Side-chain preferences of an antibody Fv at a plant sHSP domain

An arginine projects from a strand of the sHSP domain of Arabidopsis thaliana AT-rich interactive domain-containing protein 3, with a hydrophobic patch and a histidine-bearing loop nearby. This surface was the target for a series of antibody Fv variants. All structures were modelled, and every effect on binding came from calculation rather than experiment.

Target sequence: VTVVDVGPPADWVKINVQRTQDCFEVYALVPGLVREEVRVQSDPAGRLVISGEPENPMNPWGATPFKKVVSLPTRIDPHHTSAVVTLNGQLFVRVPLEQLE

Starting design: VH: QVQLVQSGAEVKKPGASVKVSCKAFGYTSTNYLIHWVRQAPGQGLEWVGWIYLKRGLTNYAQKFQGRVTMTRDTSISTAYMELSRLRSDDTAVYYCARDPGGVQRLDIWGQGTMVTVSS VL: DIQMTQSPSSVSASVGDRVTIACRASESIGSSLNWYQQRPGKAPQLLIYAASNLQSGVPSRFSGSGSGTDFTLTINSLQPEDFATYYCQQLSLGSGTFGGGTKLEIK

Here is the predicted structure of the unmutated complex.
């Protein structure tokens, strides 16, 4: 699993990836952001793009626009990838493995 | 076989709290979410939220934010839902249901717990 | 919030009939749509997930289709045990909205 920044480094966005039997779980710190400020995109080859566009650039956490590319080691199902931002500013993404044939 | 078994019916007064349990049998992993769904008498299904058993991570429907708390005890494979400041329109059957991971679905349901709120 | 509109609210049919139930989302949900059957006094049971995938153990007379905002559940050759209430559900980590239900009654 690799994680790279596109554009300015965003070291404050910490990303952790876990594998379960049926999916990858991706956790990202996005303090002060709500779900509508975060975009999650993916492709079947395992490329997951997490980007943030803070609506208030003066948010109390100092969050700035960012783009992270996460390279997952297997094929995935982009159509059923789902995400939520928790109250503590944690993005939780569930990325199902490719299995729908 | 995997099954979810819920605690028994409750009768409560307005303003009280209720805590419903949901115990999993025949399933050894904690890598699943437990969703809570309620159904008022004669009405449809209403999603309350979920808890991830392994992580304790939760997400609640906005309608219940501030009144619902979901917890778990992984040592006994049990999820809990507590609803506070009860009112009469909280009268419903409360179901727990398993989301096993992967593609989002509720594949196994508990039998339901009737919670009646009356003065 | 995503709204799920289910139609019809009830349908009357005979054993052997083909029945189609519709579900519409207020915004695109891709194929993140499940169907459940609920018999009176019982918990719901999963029939179809991801719009078209048949849950294990569910008879092949049930099928689902659609993507985006418009979805259907089809029951071919109704059996006596199919008289129940059917719910669609959008399910993601952020929400799990159900349709209002369709009661399928024997004619």
């Amino acid at each position: 699993v690799t994680v790279v920044d596109v554009g300015p480094p965003a070291d404050w966005v910490k990303i952790n990836v876990q594998r379960t039997q049926d999916c990858f779980e991706v956790y990202a710190l996005v303090p002060g952001l709500v779900r509508e400020e975060v975009r999650v995109q993916s492709d079947p080859a395992g490329r997951l793009v997490i980007s943030g566009e803070p609506e208030n650039p003066m948010n109390p956490w100092g969050a700035t626009p960012f783009k992270k590319v996460v390279s997952l080691p297997t094929r995935i199902d982009p159509h059923h990838t789902s995400a939520v931002v928790t109250l503590n500013g944690q993005l939780f993404v569930r990325v199902p493995l490719e299995q729908l044939e | 076989q995997v099954q979810l078994v819920q605690s028994g019916a409750e009768v409560k007064k307005p303003g009280a709290s209720v805590k419903v349990s949901c115990k999993a049998f025949g399933y050894t992993s904690t890598n699943y979410l437990i969703h809570w769904v309620r159904q008022a008498p004669g009405q449809g299904l209403e999603w309350v939220g979920w808890i991830y058993l392994k992580r304790g991570l939760t997400n609640y429907a906005q309608k219940f934010q501030g009144r619902v708390t979901m917890t778990r005890d992984t040592s006994i494979s049990t999820a809990y839902m507590e609803l506070s400041r009860l009112r009469s329109d909280d009268t419903a059957v409360y179901y727990c249901a398993r989301d096993p991971g992967g593609v989002q679905r509720l594949d196994i349901w508990g039998q339901g717990t009737m919670v009646t709120v009356s003065s | 919030d995503i709204q799920m509109t289910q139609s019809p609210s009830s349908v009357s049919a005979s054993v052997g009939d083909r029945v189609t139930i519709a579900c519409r989302a207020s915004e695109s949900i891709g194929s993140s749509l499940n169907w459940y059957q609920q018999r009176p006094g019982k918990a719901p049971q999963l029939l179809i997930y991801a719009a078209s995938n048949l849950q294990s153990g569910v008879p092949s007379r049930f099928s689902g289709s659609g993507s985006g905002t418009d979805f259907t559940l089809t029951i071919n050759s109704l059996q006596p045990e199919d008289f129940a209430t059917y719910y669609c559900q959008q399910l993601s980590l952020g929400s799990g909205t159900f349709g209002g239900g369709t009661k399928l009654e024997i004619k």

Binder residues are marked HC (heavy chain) or LC (light chain), and unmarked residues belong to the target. Numbering is sequential along each chain. At the start, HC D99 formed a salt bridge with the arginine, R94. HC W50 and LC L93 covered V84 and F92, HC Y52 and HC R55 engaged E25, and both chains met H80. Each step edited the best design so far, called the reference.

Step 1 combined LC S32K and LC N53K. The serine had only grazed H79 and H80, and the asparagine had no lasting contact. With both lysines in place, the target was predicted to be engaged better, and this design became the reference. LC K32 lay against H80 and hydrogen-bonded to the T81 backbone, while LC K53 just reached Q99. The longer reach at LC position 32 plausibly helped, although neither edit was tested alone.

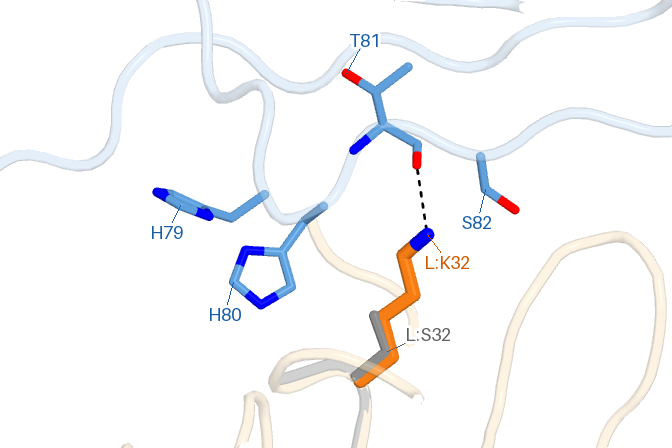
LC S32K beside target H79, H80, T81 and S82, with the old side chain gray, the new one orange and target residues blue. The close-ups each come from a single predicted structure, whose polar contacts are dashed; the text goes by what most predictions agree on, which may be fewer bonds.

Step 2 introduced LC A50Y and LC L93D. The alanine had rested on H80, while the leucine had contacted S82, A83, V84, F92 and R94 and made a backbone hydrogen bond to S82. The pair greatly weakened predicted binding and was dropped. No reliable pose emerged. Charge on a hydrophobic patch or crowding at H80 could have been responsible.

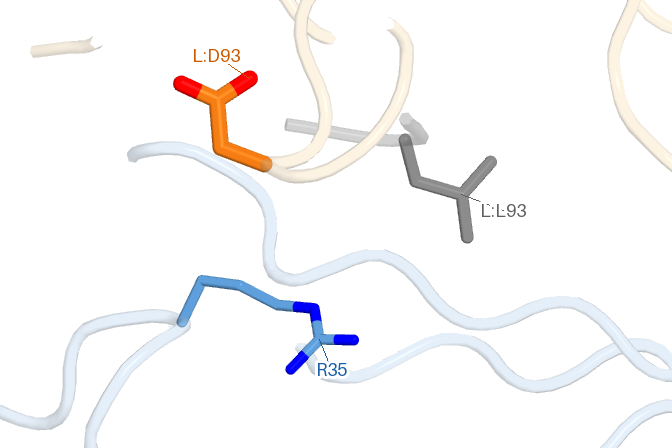
LC L93D and target R35, with the old binder laid onto the new pose.

Step 3 made the single edit HC D99E, lengthening the acid paired with R94. Computed binding came out about equal to that of the reference, which was retained. The glutamate kept the salt bridge, while other contacts were both gained and lost. The flexible arginine apparently accommodated either length of acid.

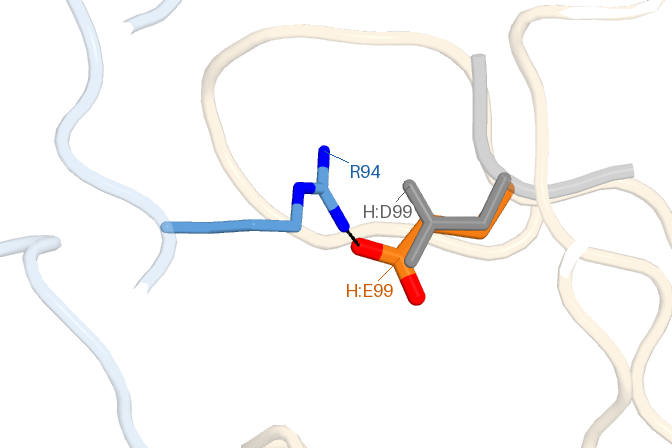
HC D99E beside target R94.

Step 4 paired HC N31S with HC Q104N. HC N31 had leaned on T20, and HC Q104 had lain against R94 while hydrogen-bonding to the H80 backbone. The takeaway was that modelled binding deteriorated sharply, so the reference stood. The complex could not be placed with confidence, leaving the cost of each shortened side chain unresolved.

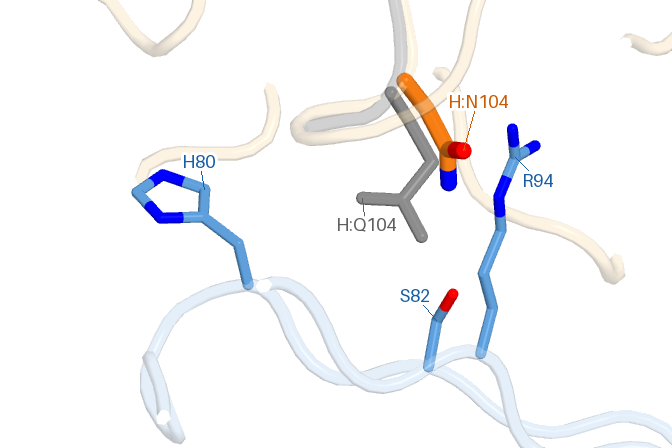
HC Q104N with target H80, S82 and R94.

Step 5 repeated HC Q104N alongside LC S31T, at a serine that had hydrogen-bonded to H80. The substitutions greatly reduced predicted affinity and were discarded. Both new residues still bonded to H80, and HC N104 also to R94, so their contacts did not explain the loss. Suspicion fell on HC Q104N, shared with the previous step, but it was never isolated.

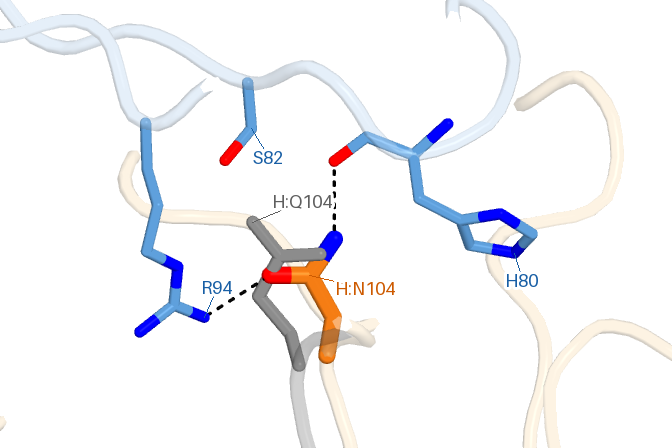
HC Q104N beside target H80, S82 and R94.

Step 6 tested HC Q104P alone, replacing the same glutamine at H80 and R94. With proline in place, the target was predicted to be engaged about as well as by the reference, which was kept. The ring only brushed those residues, while HC R55 gained a salt bridge with E25. The glutamine's hydrogen bond thus seemed dispensable, or its loss was offset elsewhere.

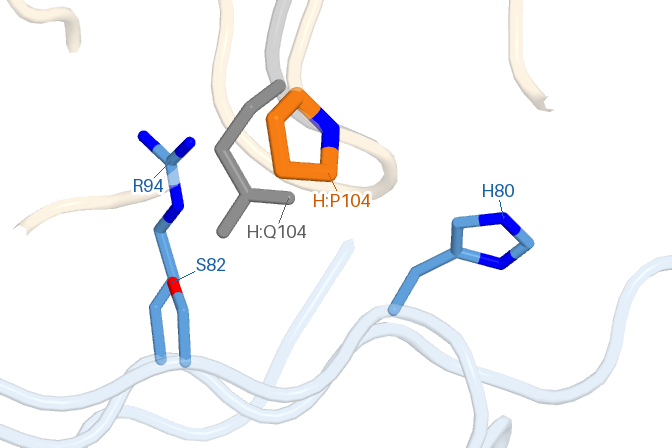
HC Q104P beside target H80, S82 and R94.

Step 7 combined HC Q104P with HC V103I, where the valine had contacted H80 and Q99. The edits left computed binding essentially unchanged and were not adopted. Isoleucine met the same partners and proline again made only glancing contact, suggesting room for a slightly larger hydrophobic residue at HC position 103.

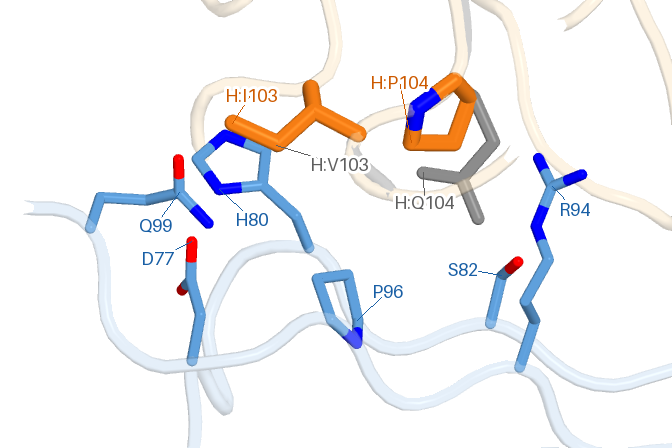
HC V103I and HC Q104P among target D77, H80, S82, R94, P96 and Q99.

Step 8 made the edit LC S92D at a serine that scarcely reached S82. Predicted binding came out slightly stronger, and the variant became the reference. The aspartate was just as peripheral, so direct contacts did not account for the small gain. A longer-range electrostatic effect was one possibility.

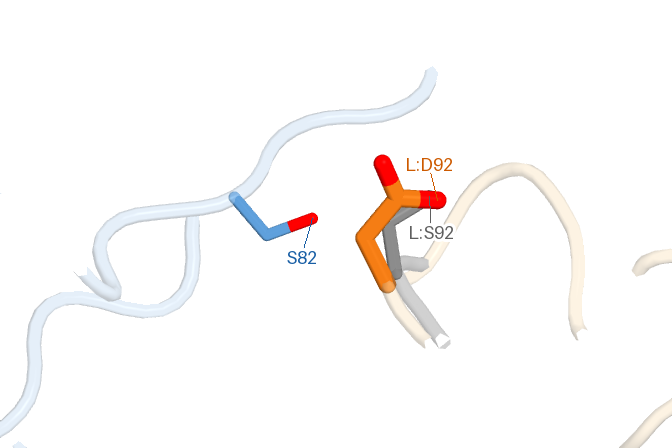
LC S92D beside target S82.

Step 9 introduced HC D99A and HC G101W. The aspartate had paired with R94, and the glycine had skimmed D22 and R94. Here modelled binding deteriorated severely, and neither edit was kept. There was no dependable pose to inspect. Alanine could not form the salt bridge, and tryptophan may have been too bulky for the glycine's place, so either might have contributed.

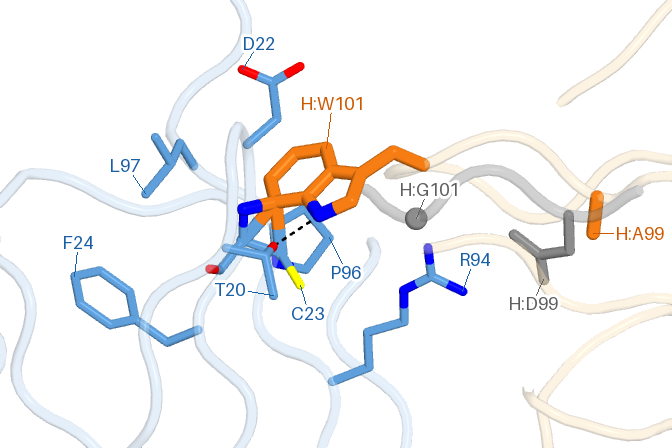
HC G101W and HC D99A with target T20, D22, C23, F24, R94, P96 and L97.

Step 10 joined HC R55L to LC L93Q. The arginine had lain against Y27 and hydrogen-bonded to it, and the leucine had covered S82, A83, V84 and F92. The substitutions reduced predicted affinity and were set aside. HC L55 still touched Y27 but made no hydrogen bond, while LC Q93 kept the backbone bond to S82 but lost F92. Either change could have mattered, as the target seemed to prefer a polar partner at Y27 and a nonpolar one at F92.

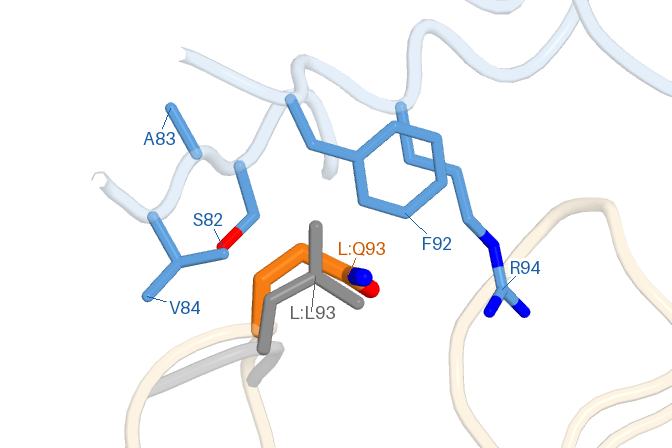
LC L93Q against target S82, A83, V84, F92 and R94.

Step 11 tested HC Q104D with LC L93M. In this reference the glutamine hydrogen-bonded to R94, and the leucine occupied its usual patch. With these edits, the modelled target was engaged less well, and the reference stayed. Yet HC D104 formed a salt bridge with R94 and a hydrogen bond to S82, and LC M93 added V93 and R94 to the leucine's contacts. The cost of stripping water from an acid may have outweighed this, as may the loss of hydrogen bonds from HC R55 to Y27 and LC S31 to H80.

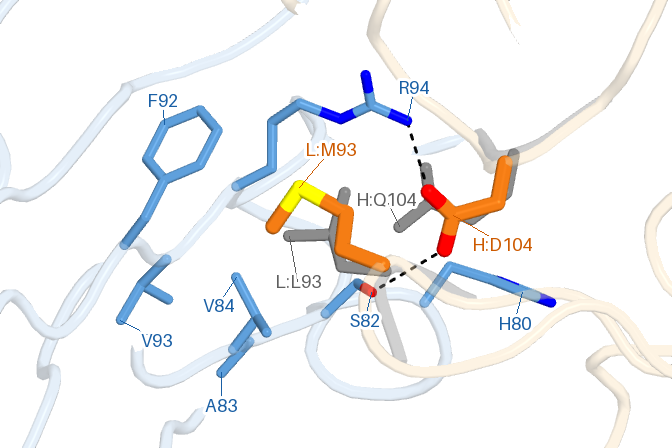
LC L93M and HC Q104D among target H80, S82, A83, V84, F92, V93 and R94.

Step 12 combined HC G101E, at the glycine near D22 and R94, with HC V103N, at the valine on H80 and Q99. The pair weakened predicted binding by a wide margin and was rejected. HC E101 hydrogen-bonded to T20 but brought its charge close to the acidic D22. HC N103 gave up the valine's packing, and the HC D99 salt bridge disappeared. Repulsion and lost nonpolar contact may together have unsettled the loop.

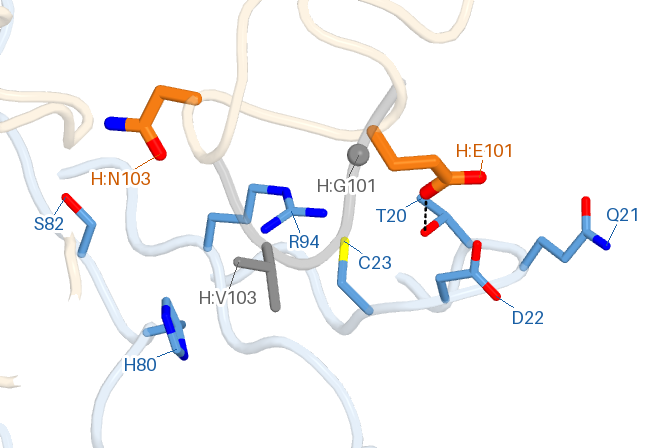
HC G101E and HC V103N with target T20, Q21, D22, C23, H80, S82 and R94.

Step 13 introduced HC L57R and HC Q104W, replacing a leucine on F92 and the glutamine bonded to R94. Computed binding came out far weaker, and the reference was retained. No trustworthy pose was obtained. A charge beside the phenylalanine and a large ring near R94 were both plausible liabilities.

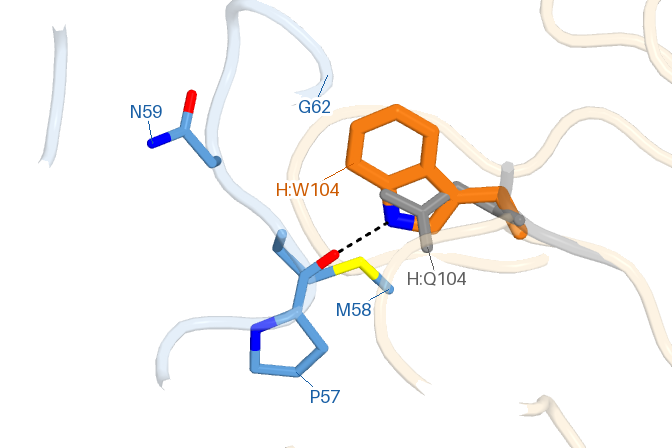
HC Q104W and target P57, M58, N59 and G62, with the old binder laid onto the new pose.

Step 14 paired HC D99Y with HC V103S, altering the partner of R94 and the valine against H80 and Q99. The upshot was a steep deterioration in predicted binding, and the edits were dropped. The pose was uncertain, but removing both the acid and a hydrophobic contact would be expected to loosen this loop's hold.

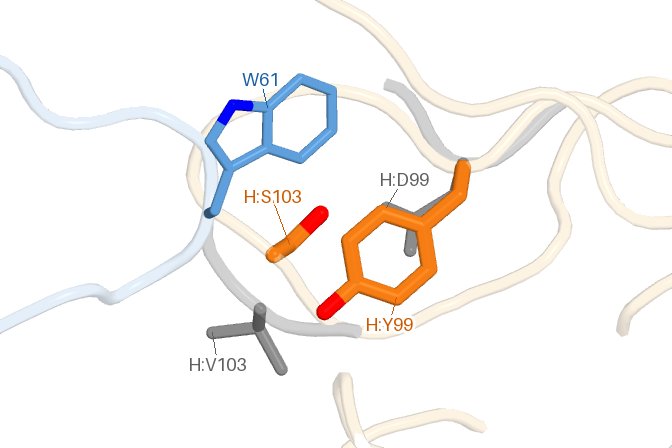
HC V103S, HC D99Y and target W61, with the old binder laid onto the new pose.

Step 15 combined HC R55N and LC G94A. The arginine had packed and hydrogen-bonded at Y27, whereas the glycine had no consistent contact. The substitutions enhanced predicted affinity and were carried into the reference. HC N55 preserved the hydrogen bond, LC A94 lightly touched S82, and HC K54 gained a hydrogen bond to Q18 and a salt bridge with E25. Those lysine contacts had also appeared in step 10, so they did not guarantee improvement. Having them alongside the Y27 bond may have helped, or alanine may have stiffened its loop.

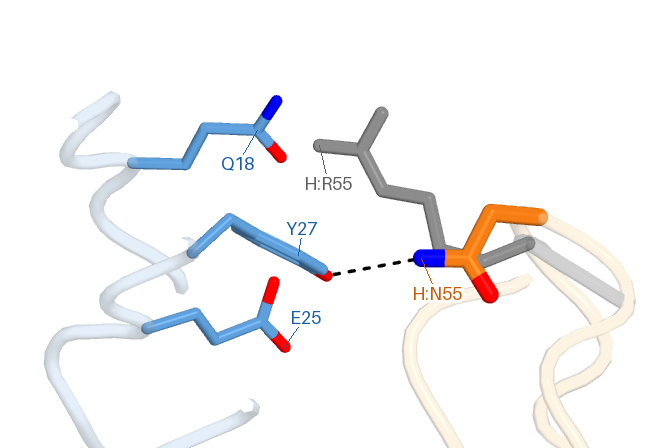
HC R55N beside target Q18, E25 and Y27.

This design was the best overall, carrying HC R55N, LC S32K, LC N53K, LC S92D and LC G94A. It was predicted to bind far better than the start, through a confidently modelled interface.

Final design: VH: QVQLVQSGAEVKKPGASVKVSCKAFGYTSTNYLIHWVRQAPGQGLEWVGWIYLKNGLTNYAQKFQGRVTMTRDTSISTAYMELSRLRSDDTAVYYCARDPGGVQRLDIWGQGTMVTVSS VL: DIQMTQSPSSVSASVGDRVTIACRASESIGSKLNWYQQRPGKAPQLLIYAASKLQSGVPSRFSGSGSGTDFTLTINSLQPEDFATYYCQQLDLASGTFGGGTKLEIK

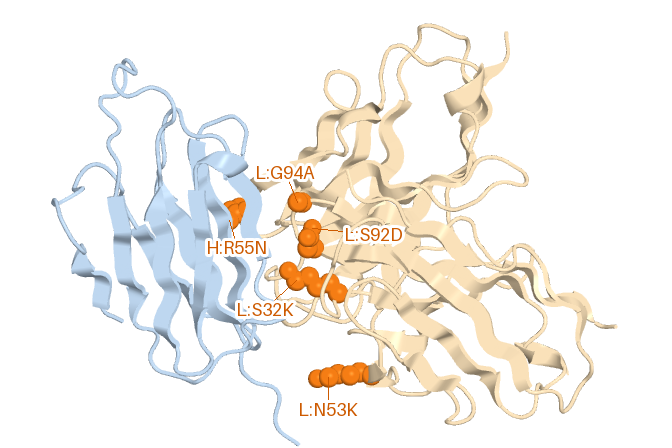
The final complex, with the target pale blue, the binder pale orange and side chains that differ from the start as orange spheres.

Taken together, the predictions favored a hydrophobic center with polar contacts around it. Target V84 and F92 were best served by the aromatic and aliphatic group of HC W50, HC Y52, HC L57 and LC L93, and R94 by an acid of either length at HC position 99. Around H80, the preferred arrangement had valine or isoleucine at HC position 103, the small LC A50, a hydrogen bond from LC S31, and LC K32 reaching the T81 backbone. Across Q18, E25 and Y27, it had a positive charge at HC K54 and a short hydrogen-bonding residue at HC position 55.

The predictions disfavored variants that removed the acid facing R94, put polar or charged groups in place of the interface leucines or HC V103, set an acid beside D22, or placed large rings at LC A50 or HC G101. HC position 104 tolerated glutamine or proline, whereas variants with asparagine, aspartate or tryptophan fared worse. Because all these losses came from paired edits, they identified likely hazards without establishing the cost of any one residue.